User: Which surface of the target does this nanobody cover?

Target, a VRR-NUC domain-containing protein from Enterococcus: MILEKDVESYFKKQIEKKGAWCPKWESPGTRGVPDRLVFLPEGRITVVEMKRPKGGVVSKSQKKIAEKLRDLGHSVWHCYSKEEADWLINTFEEMGWLQ

Starting nanobody: QVQLVESGGGLVQAGDSLRLACAASGITSSIDDMGWFRQAPGKEREYIARIQVRGGSTYYADSVKGRYTISRDNAKNTAYLQMNSLKPEDTANYYCAALAYVERGGRIYAYLYWGQGTQVTVSS

The two are predicted to dock like this:
């Protein structure tokens, strides 16, 4: 059984191999922030929400925070599997955010 | 699924203006933002401009800020990139991209669509 923490650990390990830093985002006063900040080369930042492969859904508070971030021009990504983690990392490479 | 078609590229002289268009077709209601990337030979792809469909928020890379303006015609599902005061270093393939968020079964999926690109060449 693949848990959310397994997907999150895999994503962190793989993206940090590519020169990013992927710390957990903790915001006690704000519900629904994405799980991970992703610091990328050239001063770029994005955010990724990790979800369990089975039954993982995006909550109402998470949708509100994602909408706020997008209105400010930030992309918000959701990751439900190791395969999607690979897809995200490749997408960042295609966008010139990673080498 | 979304298809993107760019137009408006070409050869111009330094200091000229050029306007690119990116027409989206297909299931366009899921598009959250549209943007432009460029890639010069031997260089990494650069994210240069973005417009959010819902709120109209824009982003510009420092390399083009003040010279480029992104806009969108919602009725036509078309994004435009007005490029002024062009420089030889703006020479690149310009790609339109659209990011779509689709909610399905309480999950949110991201789809990134690319156009084929249009060449802009700025001679000195």
């Amino acid at each position: 059984m693949i848990l959310e923490k397994d997907v999150e650990s895999y994503f962190k390990k793989q993206i940090e191999k590519k020169g990013a830093w992927c710390p957990k985002w903790e915001s006690p006063g704000t519900r629904g922030v994405p799980d991970r900040l992703v610091f990328l080369p050239e001063g770029r930042i994005t955010v990724v929400e990790m979800k369990r492969p089975k039954g993982g859904v995006v909550s109402k508070s998470q949708k509100k925070i994602a909408e706020k971030l997008r209105d400010l021009g930030h992309s918000v990504w959701h990751c439900y599997s190791k395969e999607e983690a690979d897809w995200l990392i490749n997408t960042f490479e295609e966008m010139g955010w990673l080498q | 699924q979304v298809q993107l078609v760019e137009s408006g590229g070409g050869l111009v002289q330094a200091g000229d203006s050029l306007r690119l268009a990116c027409a989206a077709s297909g299931i366009t209601s899921s598009i959250d933002d549209m943007g432009w990337f460029r890639q010069a030979p031997g260089k990494e792809r650069e994210y240069i401009a973005r417009i959010q469909v819902r709120g109209g928020s824009t982003y510009y890379a420092d390399s083009v800020k003040g010279r480029y303006t992104i806009s969108r015609d919602n009725a036509k599902n078309t994004a435009y990139l007005q490029m002024n005061s062009l420089k030889p270093e703006d020479t690149a393939n310009y790609y339109c991209a659209a990011l779509a968020y689709v909610e399905r079964g309480g999950r949110i999926y991201a789809y990134l669509y690319w156009g084929q690109g249009t060449q802009v060449t700025v001679s000195s």

Expert: It covers a strand bearing the target's W77 and H78, the neighbouring helices and nearby loops. Every structure and binding verdict here comes from prediction, not measurement. Numbering is sequential along each chain, not an antibody scheme. Mutated residues are always the binder's, and their partners are the target's.

User: Each step mutates the best design so far, the incumbent. In CDR1, D32 forms a salt bridge with R70; in CDR3, G106 makes a backbone hydrogen bond with V58. Do D32→E and G106→N reduce predicted affinity?

Expert: Yes, they reduce it. N106 keeps the backbone bond and rests against V57, but E32 finds no lasting partner. The lost salt bridge may be responsible, though the mutations are not separated.

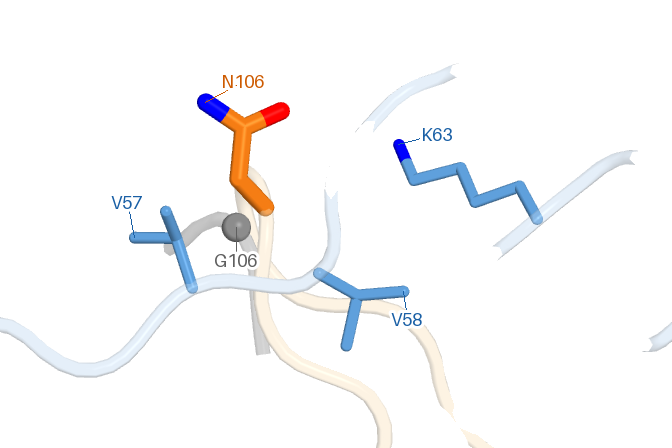
G106→N near the target's V57, V58 and K63, with the old side chain gray, the new one orange and target residues blue. Only one of the repeated predictions is pictured each time, with dashes for its possible hydrogen bonds; the text counts only contacts that most of the models share.

User: In CDR2, Q52 lies against D71, while R54 forms a salt bridge with D71 close to the like-charged R70. Would Q52→E with R54→Q make the binder better?

Expert: Probably not; it looks far worse, with no reliable predicted pose. Removing a positive charge and adding a negative one beside the acidic D71 plausibly turns attraction into repulsion.

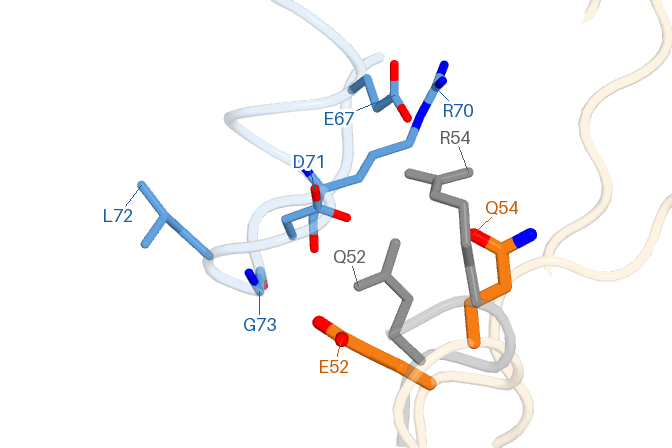
Q52→E and R54→Q with the target's E67, R70, D71, L72 and G73.

User: I108 in CDR3 packs against V58 and H78, and its backbone bonds to Y80. Explain what I108→A does to predicted binding.

Expert: It impairs binding in the model. Alanine keeps H78 and the backbone bond but loses V58, and the pose shifts. A methyl group probably fills too little of this space.

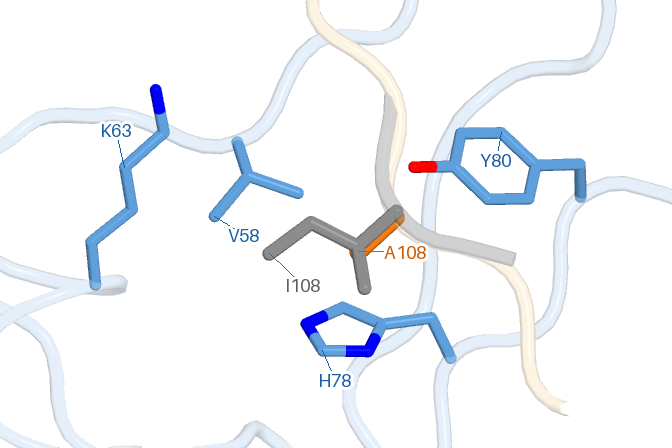
I108→A with the target's V58, K63, H78 and Y80.

User: Also in CDR3, L99 sits on W77, while R107 lies along Y80 and hydrogen-bonds to the backbone of R52, P53 and G56. If the incumbent acquired L99→W and R107→L, which way would binding move?

Expert: Sharply downward, most likely, and no dependable pose emerges. Leucine cannot supply arginine's side-chain hydrogen bonds, and tryptophan may crowd W77; either could be the cause.

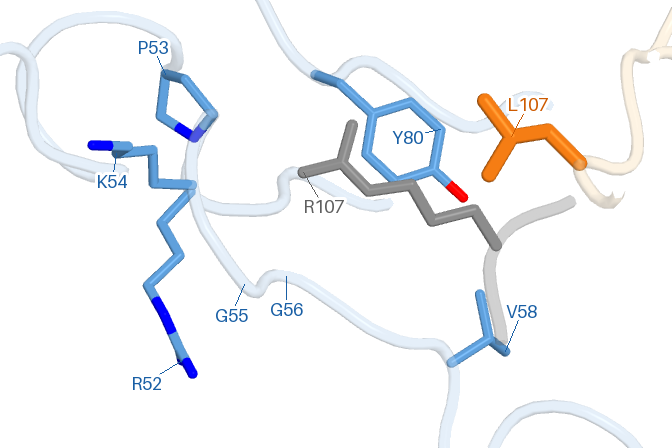
R107→L, laid onto the earlier design's pose, with the target's R52, P53, K54, G55, G56, V58 and Y80.

User: Back to I108, against V58 and H78. Does I108→K improve predicted binding, or is it a liability?

Expert: It's predicted to be a serious liability, leaving the binder's placement uncertain. Lysine probably brings charge where nonpolar packing fits, near the target's positive K63.

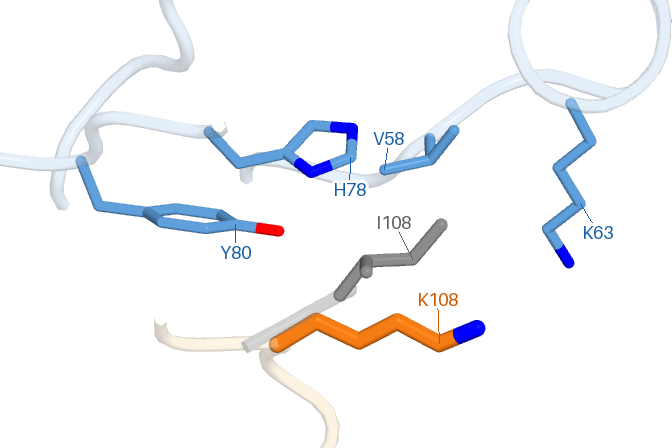
I108→K with the target's V58, K63, H78 and Y80.

User: The next step shortens Q52, which touches D71. Does Q52→N reduce predicted affinity?

Expert: No, it raises it, and this becomes the incumbent. N52 nestles against G73 and hydrogen-bonds to its backbone, taking over from the binder's R50, while the binder's D32 now bonds to S75. The shorter amide seems better placed for this loop.

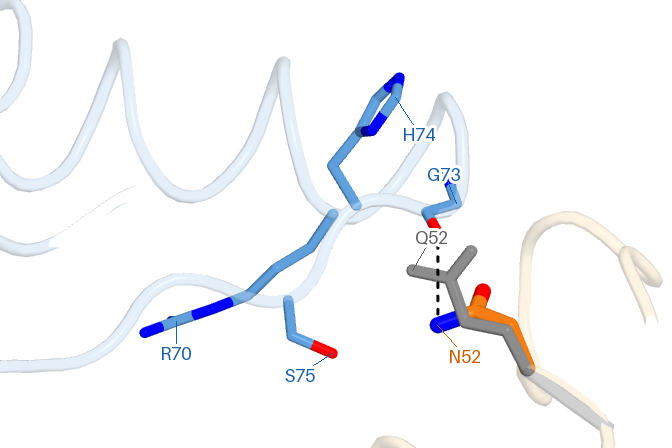
Q52→N, with the old binder laid onto the new pose, near the target's R70, G73, H74 and S75.

User: G55 in CDR2 only grazes L72 and G73, and A110 in CDR3 now touches W77 and W87. Would G55→S with A110→Y make the binder better?

Expert: Probably, yes, and both join the incumbent. S55 remains marginal. Y110 spreads over S75, V76, W77 and W87, hydrogen-bonding to R70 and to the V76 backbone, which the binder's Y101 releases. A ring with a polar tip suits such a mixed surface, so tyrosine is the likelier contributor, though it is not tested alone.

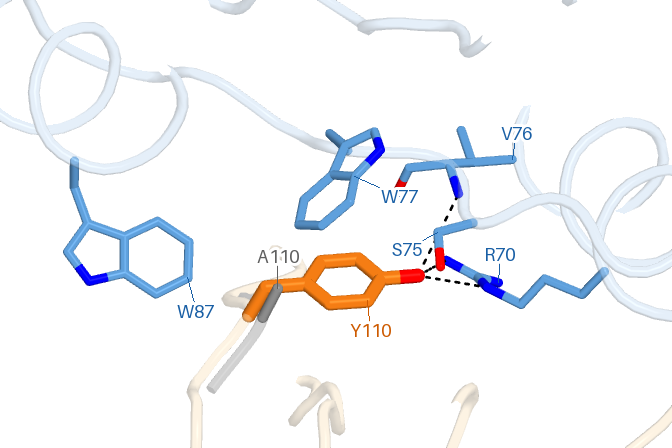
A110→Y with the target's R70, S75, V76, W77 and W87.

User: L112 in CDR3 now just brushes W87, T91 and E94. Explain what L112→F does to predicted binding.

Expert: It greatly enhances binding in the model and is carried forward. F112 settles onto W87 and T91, probably because its broad ring fills a gap that leucine leaves. The binder's Y47 also gains contact with E94, and its R50 and Y59 with M95.

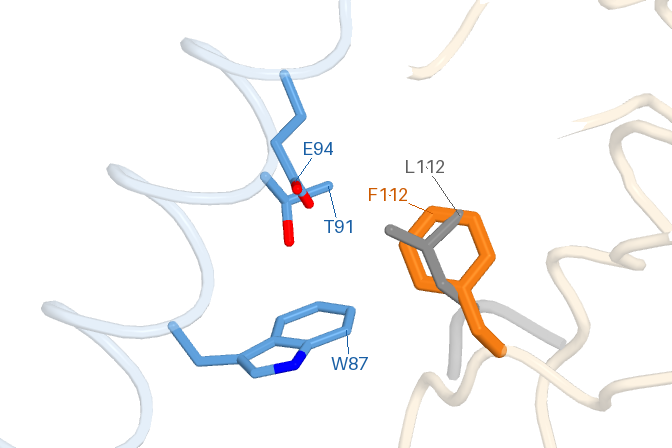
L112→F with the target's W87, T91 and E94.

User: G106 still shares its backbone bond with V58. Supposing the incumbent acquired G106→Y, where would binding go?

Expert: Steeply downward, most likely; the prediction settles on no trustworthy pose. Asparagine kept the backbone bond here, so a side chain is possible, but a large ring may be more than this loop can accommodate.

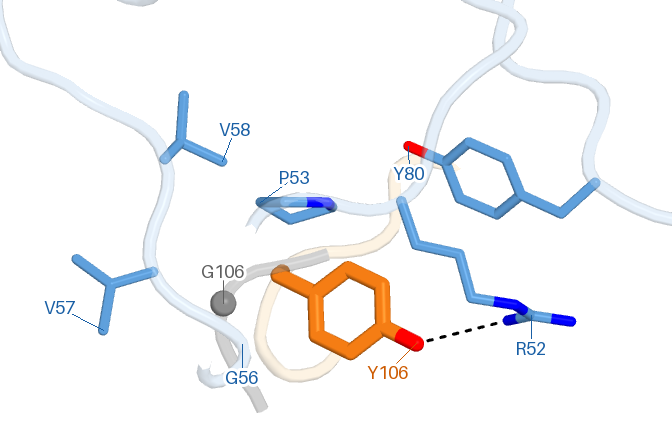
G106→Y with the target's R52, P53, G56, V57, V58 and Y80.

User: R50 in CDR2 lies against M95 and bonds to its backbone, and F112 rests on W87 and T91. Do R50→T and F112→W improve predicted binding, or are they a liability?

Expert: Together they're a large predicted liability. W112 keeps its partners and adds M95, but T50 hardly reaches M95, and the binder's R54 loses salt bridges with E67 and D71. Threonine may be too short, or tryptophan may push the binder out of position.

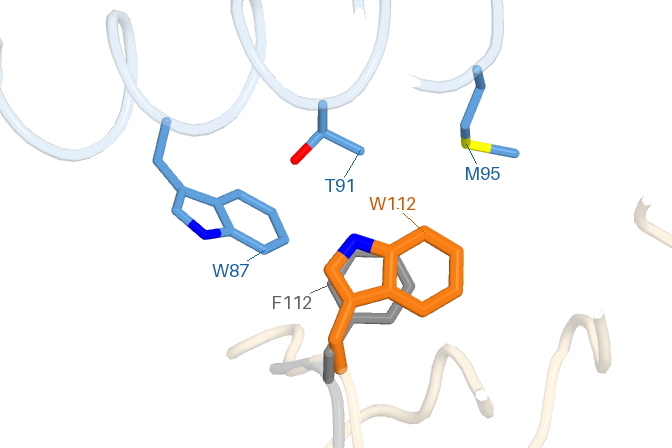
F112→W with the target's W87, T91 and M95.

User: D32 now touches S75 and hydrogen-bonds to it. Does D32→L reduce predicted affinity?

Expert: Yes, it reduces it greatly. L32 merely skims R70, the S75 bond disappears, and the binder's Y101 comes off R70. Since glutamate also finds no steady partner here, both aspartate's polarity and its short reach probably matter.

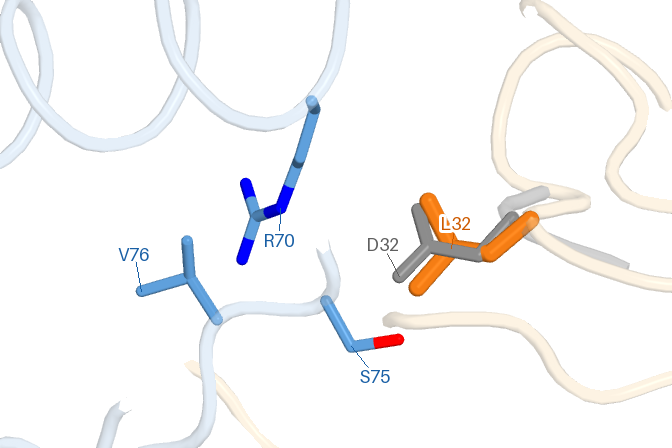
D32→L with the target's R70, S75 and V76.

User: R54 forms salt bridges with E67 and D71 and leans on R70 and D71. Would R54→W make the binder better?

Expert: Probably not; it looks much worse, without a credible pose. Tryptophan cannot pair with those acids. Like the earlier variant carrying glutamine here, it suggests that this patch needs a positive charge.

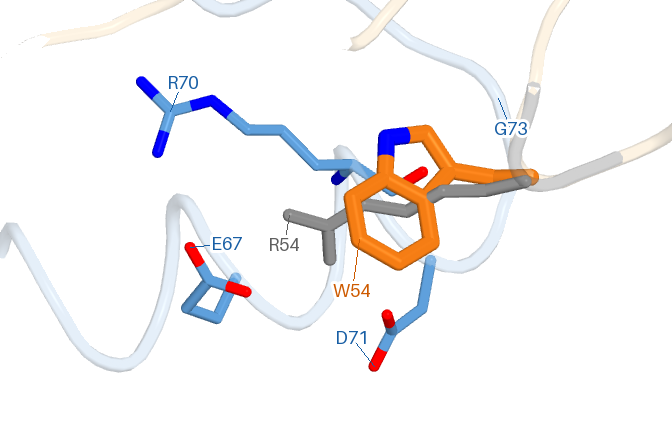
R54→W, laid onto the earlier design's pose, with the target's E67, R70, D71 and G73.

User: L99 contacts W77, and E103 in CDR3 forms a salt bridge with K63. Explain what L99→I with E103→Y does to predicted binding.

Expert: The pair severely impairs it, and the modelled placement becomes unreliable. Tyrosine gives up the charge pairing, while isoleucine branches closer to the backbone and may fit W77 poorly. Their shares cannot be told apart.

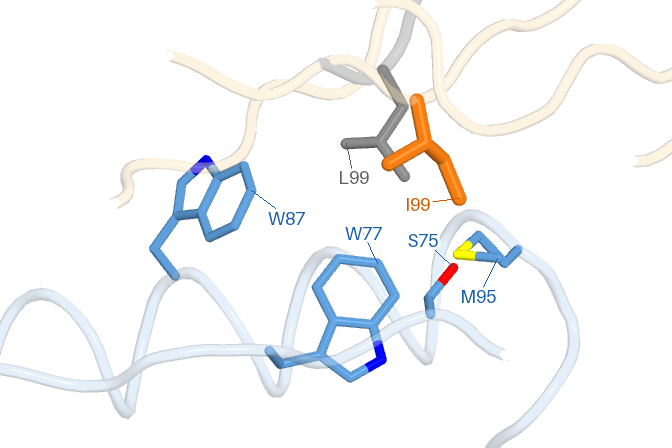
L99→I with the target's S75, W77, W87 and M95.

User: Suppose the incumbent acquired only L99→F, at that same contact with W77. Which direction would binding move?

Expert: Far downward, most likely, again with no convincing pose. Every replacement tried here is hydrophobic, which suggests that leucine's particular shape matters, although only this step isolates the position.

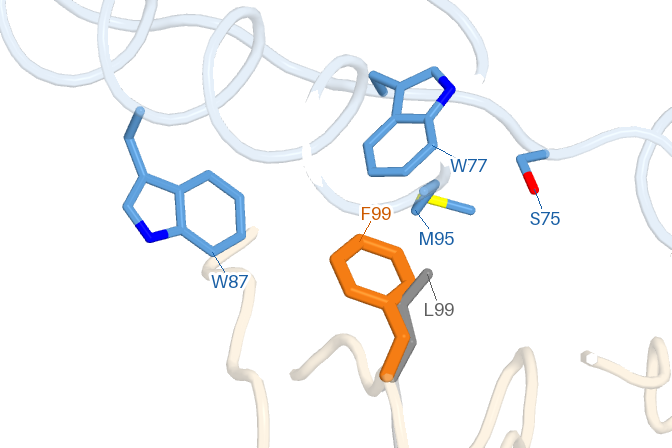
L99→F with the target's S75, W77, W87 and M95.

User: S55 has only faint contact with L72 and G73, and Y109 in CDR3 lies on Y80. Do S55→L and Y109→R improve predicted binding, or are they a liability?

Expert: Neither; they're predicted to be about neutral, so the incumbent stays. L55 packs against L72 and G73, and R109 keeps Y80 while forming a salt bridge with E84. However, the binder's N52 loses G73 and its D32 packs less against S75, so gains and losses may cancel.

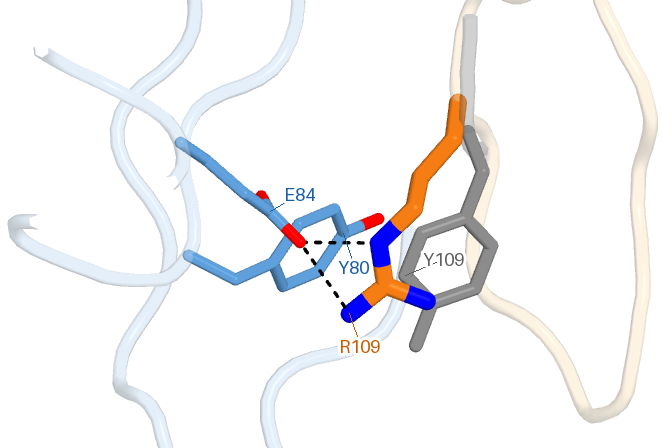
Y109→R with the target's Y80 and E84.

User: I108 now touches H78, with its backbone bonded to Y80, and F112 covers W87 and T91. Do I108→N and F112→L reduce predicted affinity?

Expert: Yes, they reduce it substantially. N108 retains isoleucine's contacts, but L112 leaves W87 and T91 and scarcely meets E94. Undoing the earlier gain at 112 could explain the drop, so asparagine's own effect is unclear.

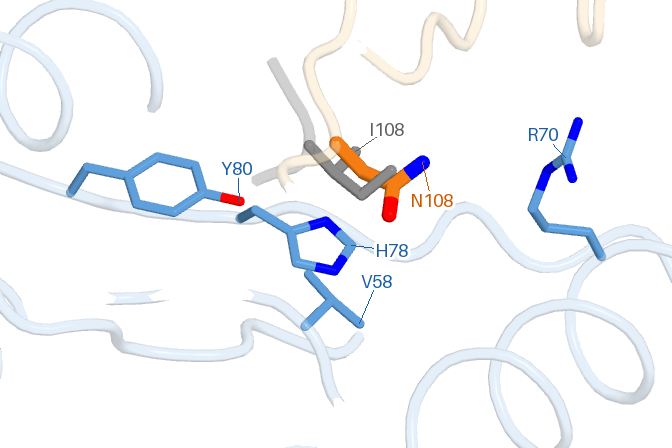
I108→N with the target's V58, R70, H78 and Y80.

User: Which design comes out best overall?

Expert: The one carrying Q52→N, G55→S, A110→Y and L112→F. It is predicted to bind far better than the start, with a confidently modelled interface.

Its sequence: QVQLVESGGGLVQAGDSLRLACAASGITSSIDDMGWFRQAPGKEREYIARINVRSGSTYYADSVKGRYTISRDNAKNTAYLQMNSLKPEDTANYYCAALAYVERGGRIYYYFYWGQGTQVTVSS

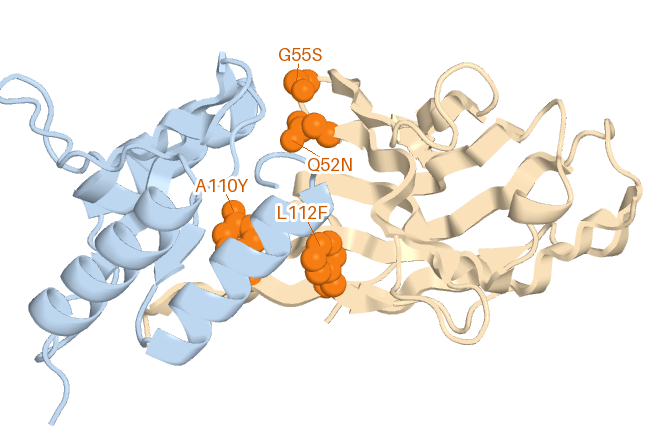
The whole final complex, with the target pale blue, the binder pale orange and side chains that differ from the start as orange spheres.

User: What does this target want from a binder?

Expert: The predictions favor fitted hydrophobic side chains in CDR3: leucine at 99 on W77, isoleucine at 108 against H78, and phenylalanine at 112 on W87 and T91. Tyrosine at 110 appears to link that aromatic surface to R70.

Around these, they favor a short acid at 32 for S75, a short amide at 52 for the G73 backbone, and arginine at 54 for E67 and D71. Glycine at 106 suits the backbone pairing with V58. The binder's R50, E103 and R107 look worth keeping for M95, K63 and the G56 loop, though each is changed only alongside another mutation.

They disfavor large rings at 54, 99 and 106, alanine or lysine at 108, and leucine at 32. Positions 55 and 109 seem more tolerant, but added contacts there bring no predicted gain when others are lost nearby.